# An antibody Fv against a bacterial ScyD/ScyE family protein

A phenylalanine on a target loop is the landmark of this site, and all three heavy-chain CDRs of the starting Fv meet it. The target is a bacterial ScyD/ScyE family protein, possibly a single domain of it. All structures and effects on binding here are computed from a model of the interface, not measured.

Target sequence: MTGPNPIRKRQEFDNGLYVLESMTAPGFPGPEQFGTGRIVRIEHSGAQRTIASGLTFPTAMTFGPDGALYVSNIGFGVPIPGAGQIVRVEVTD

Starting Fv: VH: QVQLVQSGAEVKKPGSSVKVSCKASGYTFDNAIVNWVRQAPGQGLEWMGRVIPIYDYIDYAEKFKKRVTITADKSTSTAYMELSSLRSEDTAVYYCARAEIVRALFVYWGQGTLVTVSS VL: EIVLTQSPDFQSVTPKEKVTITCSANSAINEIYWYQQKPDQSPKLWVHGTDLLASGVPSRFSGSGSGTDFTLTINSLEAEDAATYYCHHPYSGGSTFGGGTKVEIK

Computed backbone of the complex, before any changes:
């Protein structure tokens, strides 16, 4: 691994573990790492499925009352005014 | 609704150049990642390169990097791909595909531009 | 450089039967995307993040895999599913597509 460590966040919800990864491509945060952020759900069995992909440097997530996942995307590394956004991700069971 | 509109079909002679445009309707390039992909008749998709205008970042496929120039004009929300020293095997449909830096999924594709290279 | 090899090149399948398309990378990759393309149309994003269906994609489609081996599956083929399917790795070491798999109704 070169450059800063990716951010990983974990959250339990509805009997599953949700894991946020700020980037999944190697290297220092930059254009080559855009869109490699993801959120996966890990079942008790250890099986993994993708909940969201194509995210750029996500740093936080929380479930809303509607059951959707709300993600703070572009939490670092991109100096675009207004780029840091809350992305709503519909979660299907 | 986002639409990508490409310039019209072109017929070119070997040895010449072609410049294809891709204009985004209804918004700016501030978050854009624009990719260029071609498809020869009866063949598969072939990635040529990309531009991220706000970073002035350009990345070319090794196969094309000596002949392709990709640019963007932020003021008109238009990306360009120019391919030089054309040969008959460059006959293809050329697509632009756009993702956003915020969510980098290739959801938006242009209609394609047929470039025919013949004597 | 990442090279993606799709198999098979072509399938003719009876309606309602299962379709399986494979995509193998020459070295481990983090994820794969799948596109559907019909004649004279632009490609459409079909699956991203290996197993996440794009908006509007029917649930009879599924993606799976990890490391070097990835699969797109159609559980019960419908007439509108006849198309060419491409796998794609858009980020590490540049972007690359597989050679495509044409699916026809028998």
């Amino acid at each position: 691994m070169t450059g800063p460590n990716p951010i990983r966040k974990r959250q339990e919800f509805d009997n599953g573990l949700y894991v946020l990864e700020s980037m999944t491509a190697p290297g220092f945060p930059g254009p080559e790492q855009f869109g490699t952020g993801r959120i996966v759900r890990i079942e008790h069995s250890g099986a993994q499925r993708t909940i969201a992909s194509g995210l750029t440097f996500p740093t936080a997530m929380t479930f809303g009352p509607d059951g959707a996942l709300y993600v703070s995307n572009i939490g670092f590394g991109v100096p675009i005014p207004g780029a840091g956004q809350i992305v709503r991700v519909e979660v299907t069971d | 609704q986002v639409q990508l509109v490409q310039s019209g079909a072109e017929v070119k002679k070997p040895g010449s150049s072609v410049k294809v445009s891709c204009k985004a309707s209804g918004y700016t390039f501030d978050n854009a990642i624009v990719n260029w992909v071609r498809q020869a008749p009866g063949q598969g998709l072939e990635w040529m390169g990309r531009v991220i205008p706000i970073y002035d970042y350009i990345d070319y496929a090794e196969k094309f990097k000596k002949r392709v120039t990709i640019t963007a004009d932020k003021s008109t929300s238009t990306a360009y791909m120019e391919l030089s020293s054309l040969r008959s095997e460059d006959t293809a449909v050329y697509y632009c595909a756009r993702a956003e830096i915020v969510r980098a999924l290739f959801v938006y594709w242009g209609q394609g531009t047929l470039v025919t290279v013949s004597s | 450089e990442i090279v993606l090899t799709q198999s098979p090149d072509f399938q003719s399948v009876t309606p309602k039967e299962k379709v399986t398309i494979t995509c193998s990378a020459n070295s481990a990759i983090n994820e794969i995307y799948w596109y559907q393309q019909k004649p004279d149309q632009s490609p459409k994003l079909w699956v991203h993040g290996t197993d996440l269906l794009a908006s509007g994609v029917p649930s009879r489609f599924s993606g799976s895999g990890s490391g070097t081996d990835f699969t797109l599956t159609i559980n019960s083929l419908e007439a509108e599913d006849a198309a060419t399917y491409y796998c794609h790795h858009p980020y590490s070491g540049g972007s690359t597509f597989g050679g495509g798999t044409k699916v026809e109704i028998k």

Numbering is sequential along each chain. The heavy chain surrounds that phenylalanine, target F34, and reaches the target loops around T56 and P79, while light-chain CDR-L2 lies along the strand at target T50. Each trial makes one substitution in the incumbent, the best design so far.

## CDR-L2 and the target strand

Trial 1 is light-chain D51N, and the call is that predicted binding goes up. Like aspartate, asparagine rests against target T50 and hydrogen-bonds to its side chain and backbone. Nearby, light-chain N30 gains a backbone bond to target R38, while light-chain G49 loses one to target S53. With the direct contacts unchanged, one inference is that a neutral amide costs less to bury than a carboxylate. D51N is carried forward.

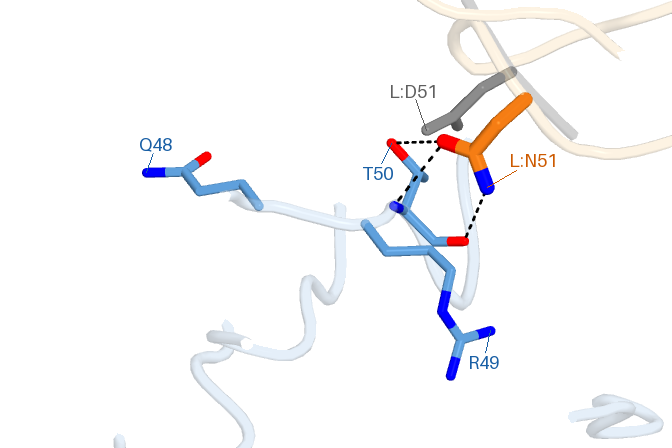
Light-chain D51N beside target Q48, R49 and T50, with the old side chain gray, the new one orange and the target's residues blue. Each close-up shows one of several predicted models, with close polar atoms joined by dashes; only those that persist from model to model count as bonds in the text.

Trial 2, light-chain G49M, leaves the Fv a much weaker predicted binder than the incumbent. The glycine's backbone hydrogen-bonds to target T50, but with methionine the complex cannot be modelled reliably. A backbone this close to the target may leave no room for a long side chain. Glycine stays.

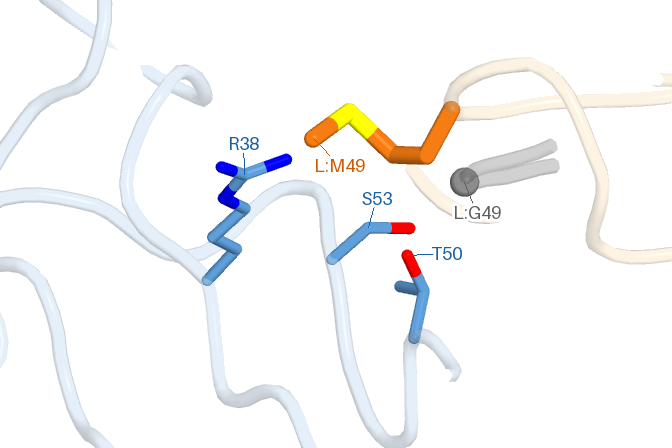
Light-chain G49M with target R38, T50 and S53.

## The heavy-chain loops

In trial 3, heavy-chain I52R, modelled target engagement is greatly reduced. The CDR-H2 isoleucine lies against target P31 and F34, whereas the arginine variant has no dependable placement. A long, charged side chain probably suits these nonpolar rings poorly, even with target E32 nearby.

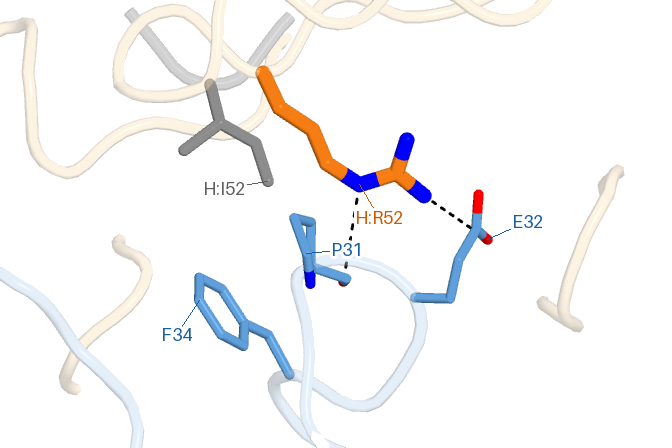
Heavy-chain I52R with target P31, E32 and F34.

With heavy-chain V102A in trial 4, predicted binding appears enhanced. In the incumbent, this CDR-H3 valine only grazes its surroundings, including target T56, N73 and Q85. Alanine makes a backbone hydrogen bond to target N73 and meets I74, while heavy-chain I101 trades target I80 for V78. The smaller residue seems to let the loop seat more closely, and V102A is kept.

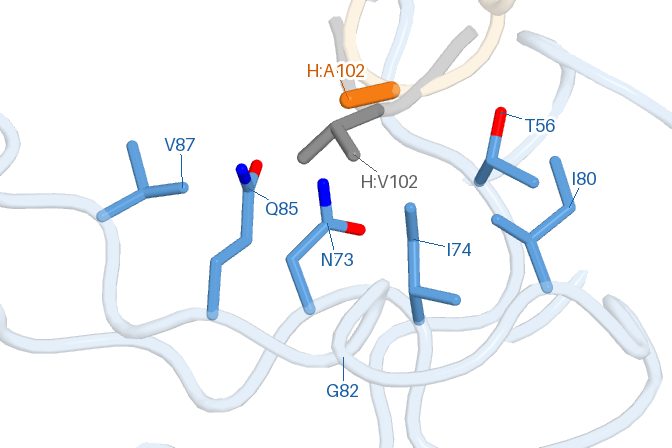
Heavy-chain V102A among target T56, N73, I74, I80 and Q85.

Given heavy-chain R103T, the trial 5 variant is expected to fall short of the incumbent in binding. Arginine lies along target G54 and L55 and hydrogen-bonds to the backbone of S53. Threonine loses that bond and only brushes G54 and L55, so it may be too short to cover this loop.

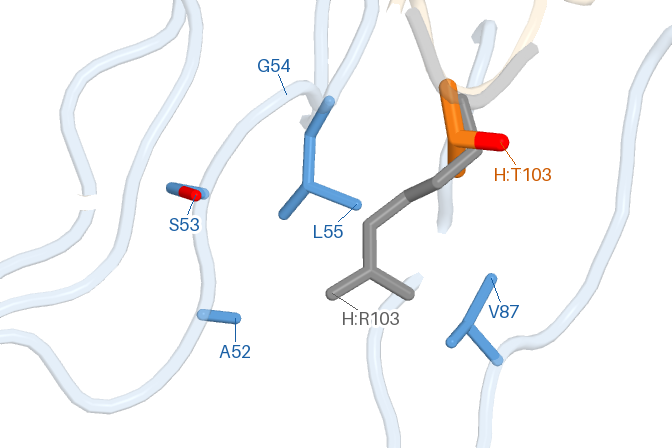
Heavy-chain R103T beside target S53, G54 and L55.

## Light-chain contacts and the flanks of CDR-H3

For trial 6, light-chain L52P, predicted binding is down. Leucine spans target T50, I51 and A52, while proline reaches only T50. Lost nonpolar cover of the strand is the likely cost, though proline may also constrain the CDR-L2 backbone.

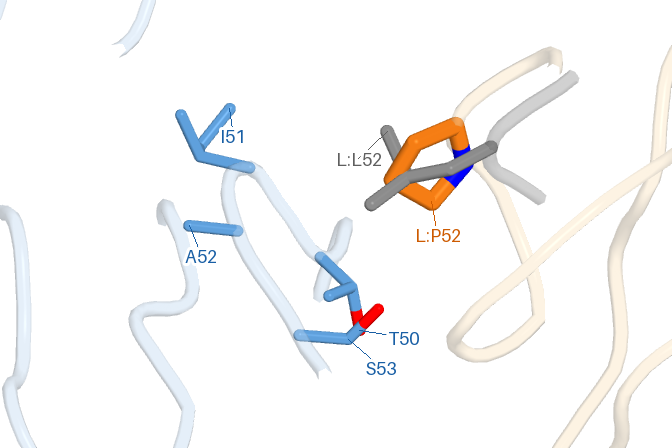
Light-chain L52P along target T50, I51, A52 and S53.

Trial 7, light-chain S92V, yields about as good a predicted binder as the incumbent. The CDR-L3 serine has no lasting contact with the target, and valine touches target E32. A small nonpolar group apparently gains little against a charged residue, and serine stays.

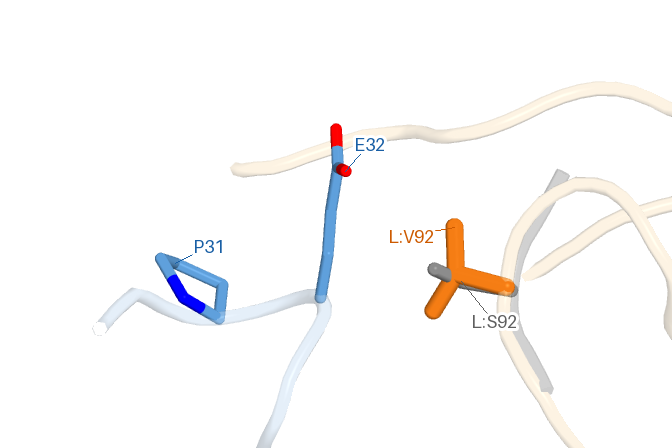
Light-chain S92V near target P31 and E32.

Modelled engagement with heavy-chain R103L, trial 8, is comparable to the incumbent's. Leucine gives up arginine's bond to target S53 and its contact with L55, but still sits against G54. Threonine also lacks that bond yet fares worse, which suggests that covering G54 matters more than the bond or the positive charge. Arginine is retained.

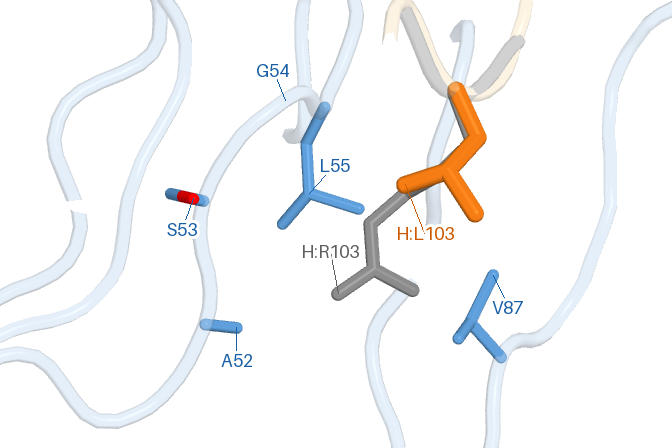
Heavy-chain R103L beside target S53, G54 and L55.

## CDR-H1 and the edges of the site

In the presence of heavy-chain I33D, trial 9, predicted binding appears diminished. Isoleucine rests on target F34, whereas aspartate makes no consistent contact, and light-chain N30 also lets go of target T24. A carboxylate is presumably a poor substitute for hydrocarbon beside the aromatic ring.

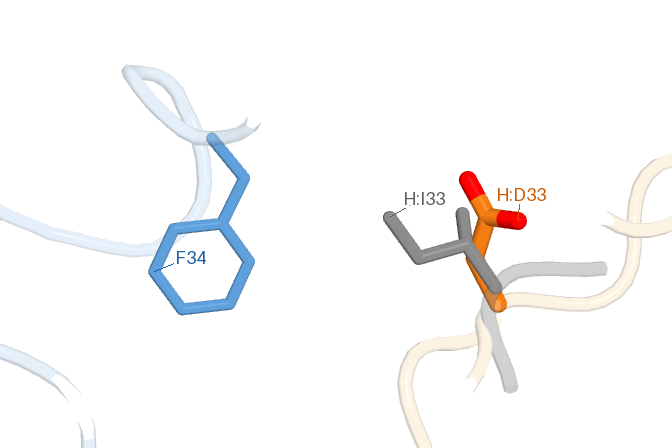
Heavy-chain I33D next to target F34.

Trial 10 introduces light-chain E31R, which is expected to bind less well than the incumbent. Glutamate skims target T24 and S53, and arginine skims T24 and T36. Light-chain N30 and Y91 lose their packing against target T24 and T36, respectively. The longer, oppositely charged residue may disturb these neighbors, since its own faint contacts explain little.

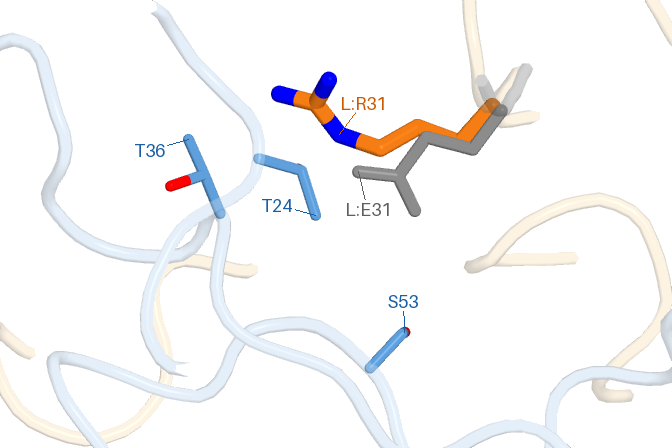
Light-chain E31R with target T24, T36 and S53.

The call for trial 11, light-chain Y91W, is that predicted binding stays about flat. Tyrosine covers target A25 and T36, and tryptophan keeps both while extending to P26. Either ring seems adequate on this patch, and tyrosine stays.

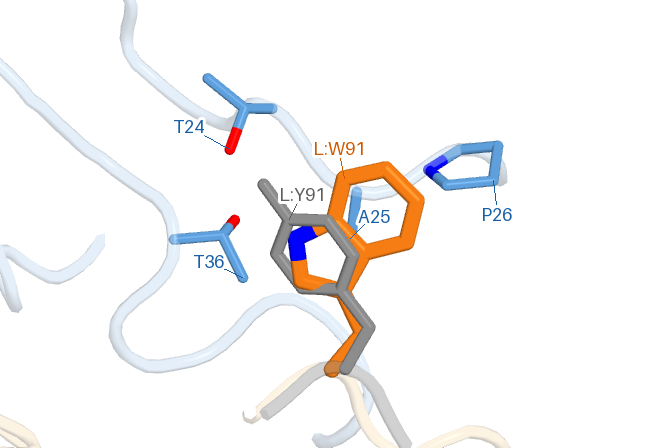
Light-chain Y91W against target T24, A25, P26 and T36.

Heavy-chain N31S, trial 12, leaves the Fv about equally strong as a predicted binder. Neither residue keeps contact with the target, consistent with a CDR-H1 position just outside the interface. The substitution is not adopted.

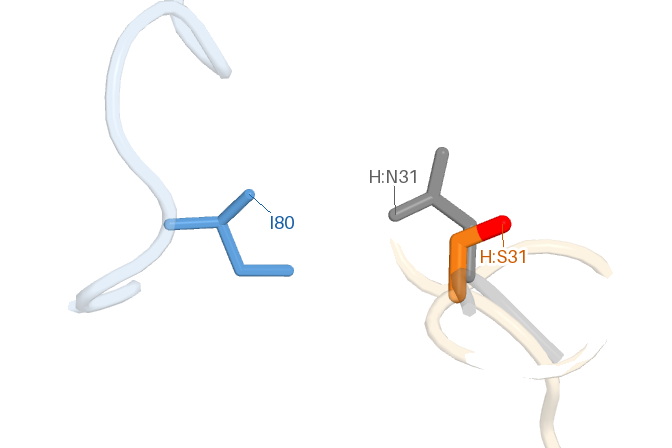
Heavy-chain N31S near target I80.

## CDR-H2, CDR-L2 and CDR-L3

In trial 13, heavy-chain Y55L, modelled engagement improves on the incumbent. Tyrosine contacts target F34 and P79, and leucine holds both while adding I80. Elsewhere, heavy-chain I52 loses target P31 and heavy-chain Y57 loses its hydrogen bond to target E32. A branched aliphatic side chain evidently fits this nonpolar cluster well enough to outweigh those losses. Y55L joins the incumbent.

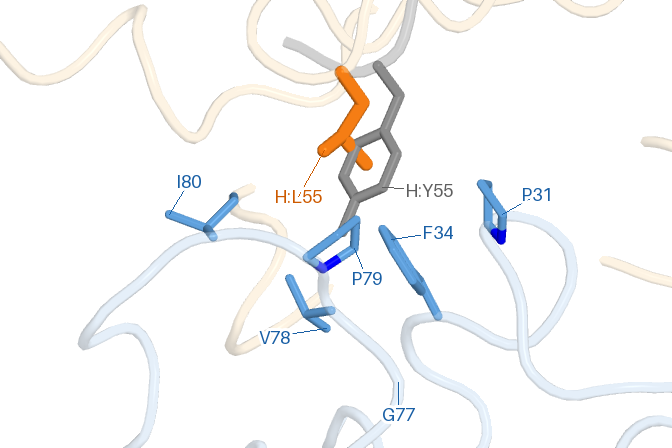
Heavy-chain Y55L among target P31, F34, V78, P79 and I80.

With light-chain G49F in trial 14, predicted binding appears sharply diminished. Phenylalanine touches target S53, but the backbone bond that glycine makes to T50 disappears. So do the bonds from light-chain N51 to target T50 and from light-chain N30 to target R38. Together with the methionine result, this suggests that bulk here pries the light chain off the strand.

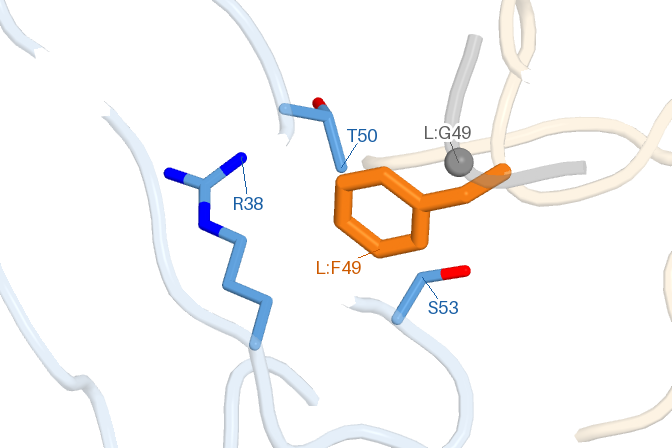
Light-chain G49F with target R38, T50 and S53.

Given light-chain S92G, the trial 15 variant is expected to roughly equal the incumbent in binding. Serine has no regular partner on the target, and glycine only brushes target E32. Valine is similarly neutral, so the position appears permissive, and serine stays.

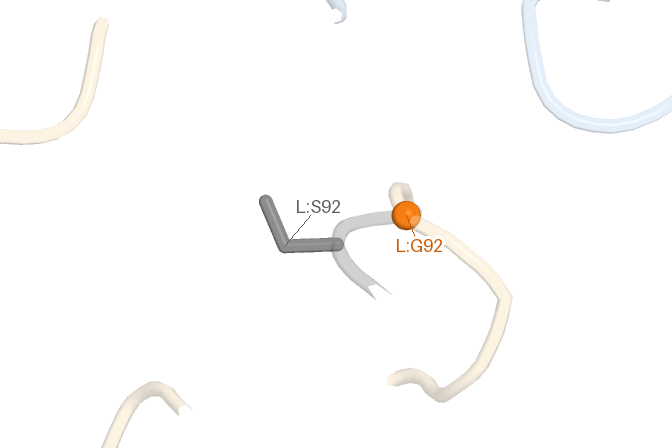
Light-chain S92G, with no target residue close enough to be drawn.

For trial 16, light-chain G93S, predicted binding is essentially flat. Neither residue maintains contact with the target, so this glycine, unlike light-chain G49, appears to have room for a small side chain. The incumbent is unchanged.

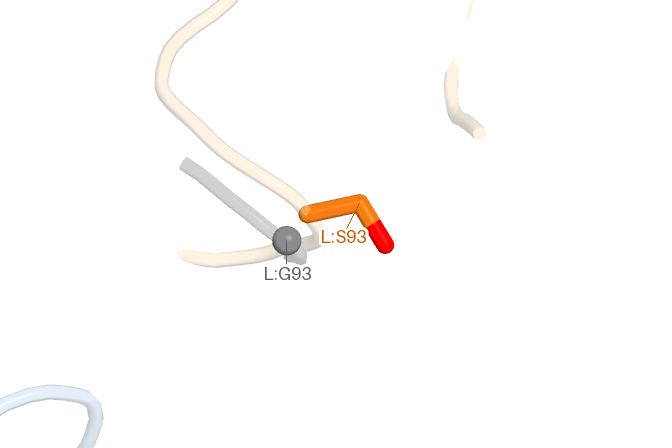
Light-chain G93S, with no target residue near enough to be shown.

## The resulting Fv

The best design overall carries light-chain D51N with heavy-chain V102A and Y55L. It is predicted to bind far better than the starting Fv, and its interface is modelled with confidence.

Final Fv: VH: QVQLVQSGAEVKKPGSSVKVSCKASGYTFDNAIVNWVRQAPGQGLEWMGRVIPILDYIDYAEKFKKRVTITADKSTSTAYMELSSLRSEDTAVYYCARAEIARALFVYWGQGTLVTVSS VL: EIVLTQSPDFQSVTPKEKVTITCSANSAINEIYWYQQKPDQSPKLWVHGTNLLASGVPSRFSGSGSGTDFTLTINSLEAEDAATYYCHHPYSGGSTFGGGTKVEIK

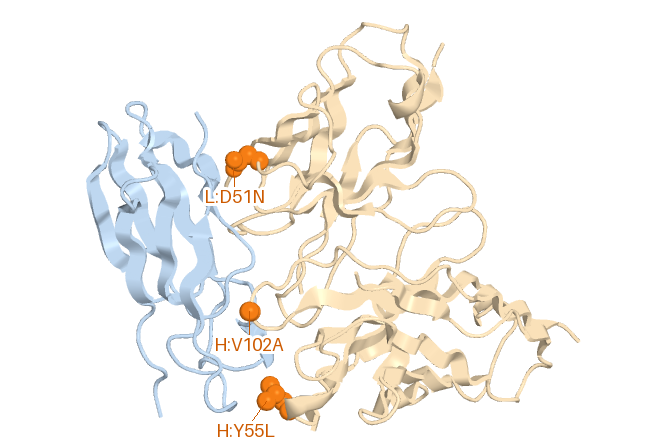
The whole final complex, with the target pale blue, the binder pale orange and the side chains that differ from the start as orange spheres.

## What the target wants

Around target F34, P79 and I80, the predictions favor aliphatic side chains: isoleucine at heavy-chain 33 and 52, and leucine at 55. Heavy-chain I54 and I101 complete this cluster, though neither is varied here. In CDR-H3, which meets target G54, T56 and N73 through backbone hydrogen bonds, they favor a small alanine at heavy-chain 102 and a residue long enough to cover G54 at 103, either arginine or leucine.

Along target T50 to S53, the predictions favor glycine at light-chain 49, neutral asparagine at 51 and leucine at 52. Tyrosine or tryptophan serves at light-chain 91, over target A25 and T36. Heavy-chain 31 and light-chain 92 and 93 tolerate the small residues tried, with no predicted gain.

The changes to avoid, on these predictions, are bulk at light-chain 49 and arginine at heavy-chain 52 above all, followed by aspartate at heavy-chain 33, threonine at heavy-chain 103, proline at light-chain 52 and arginine at light-chain 31.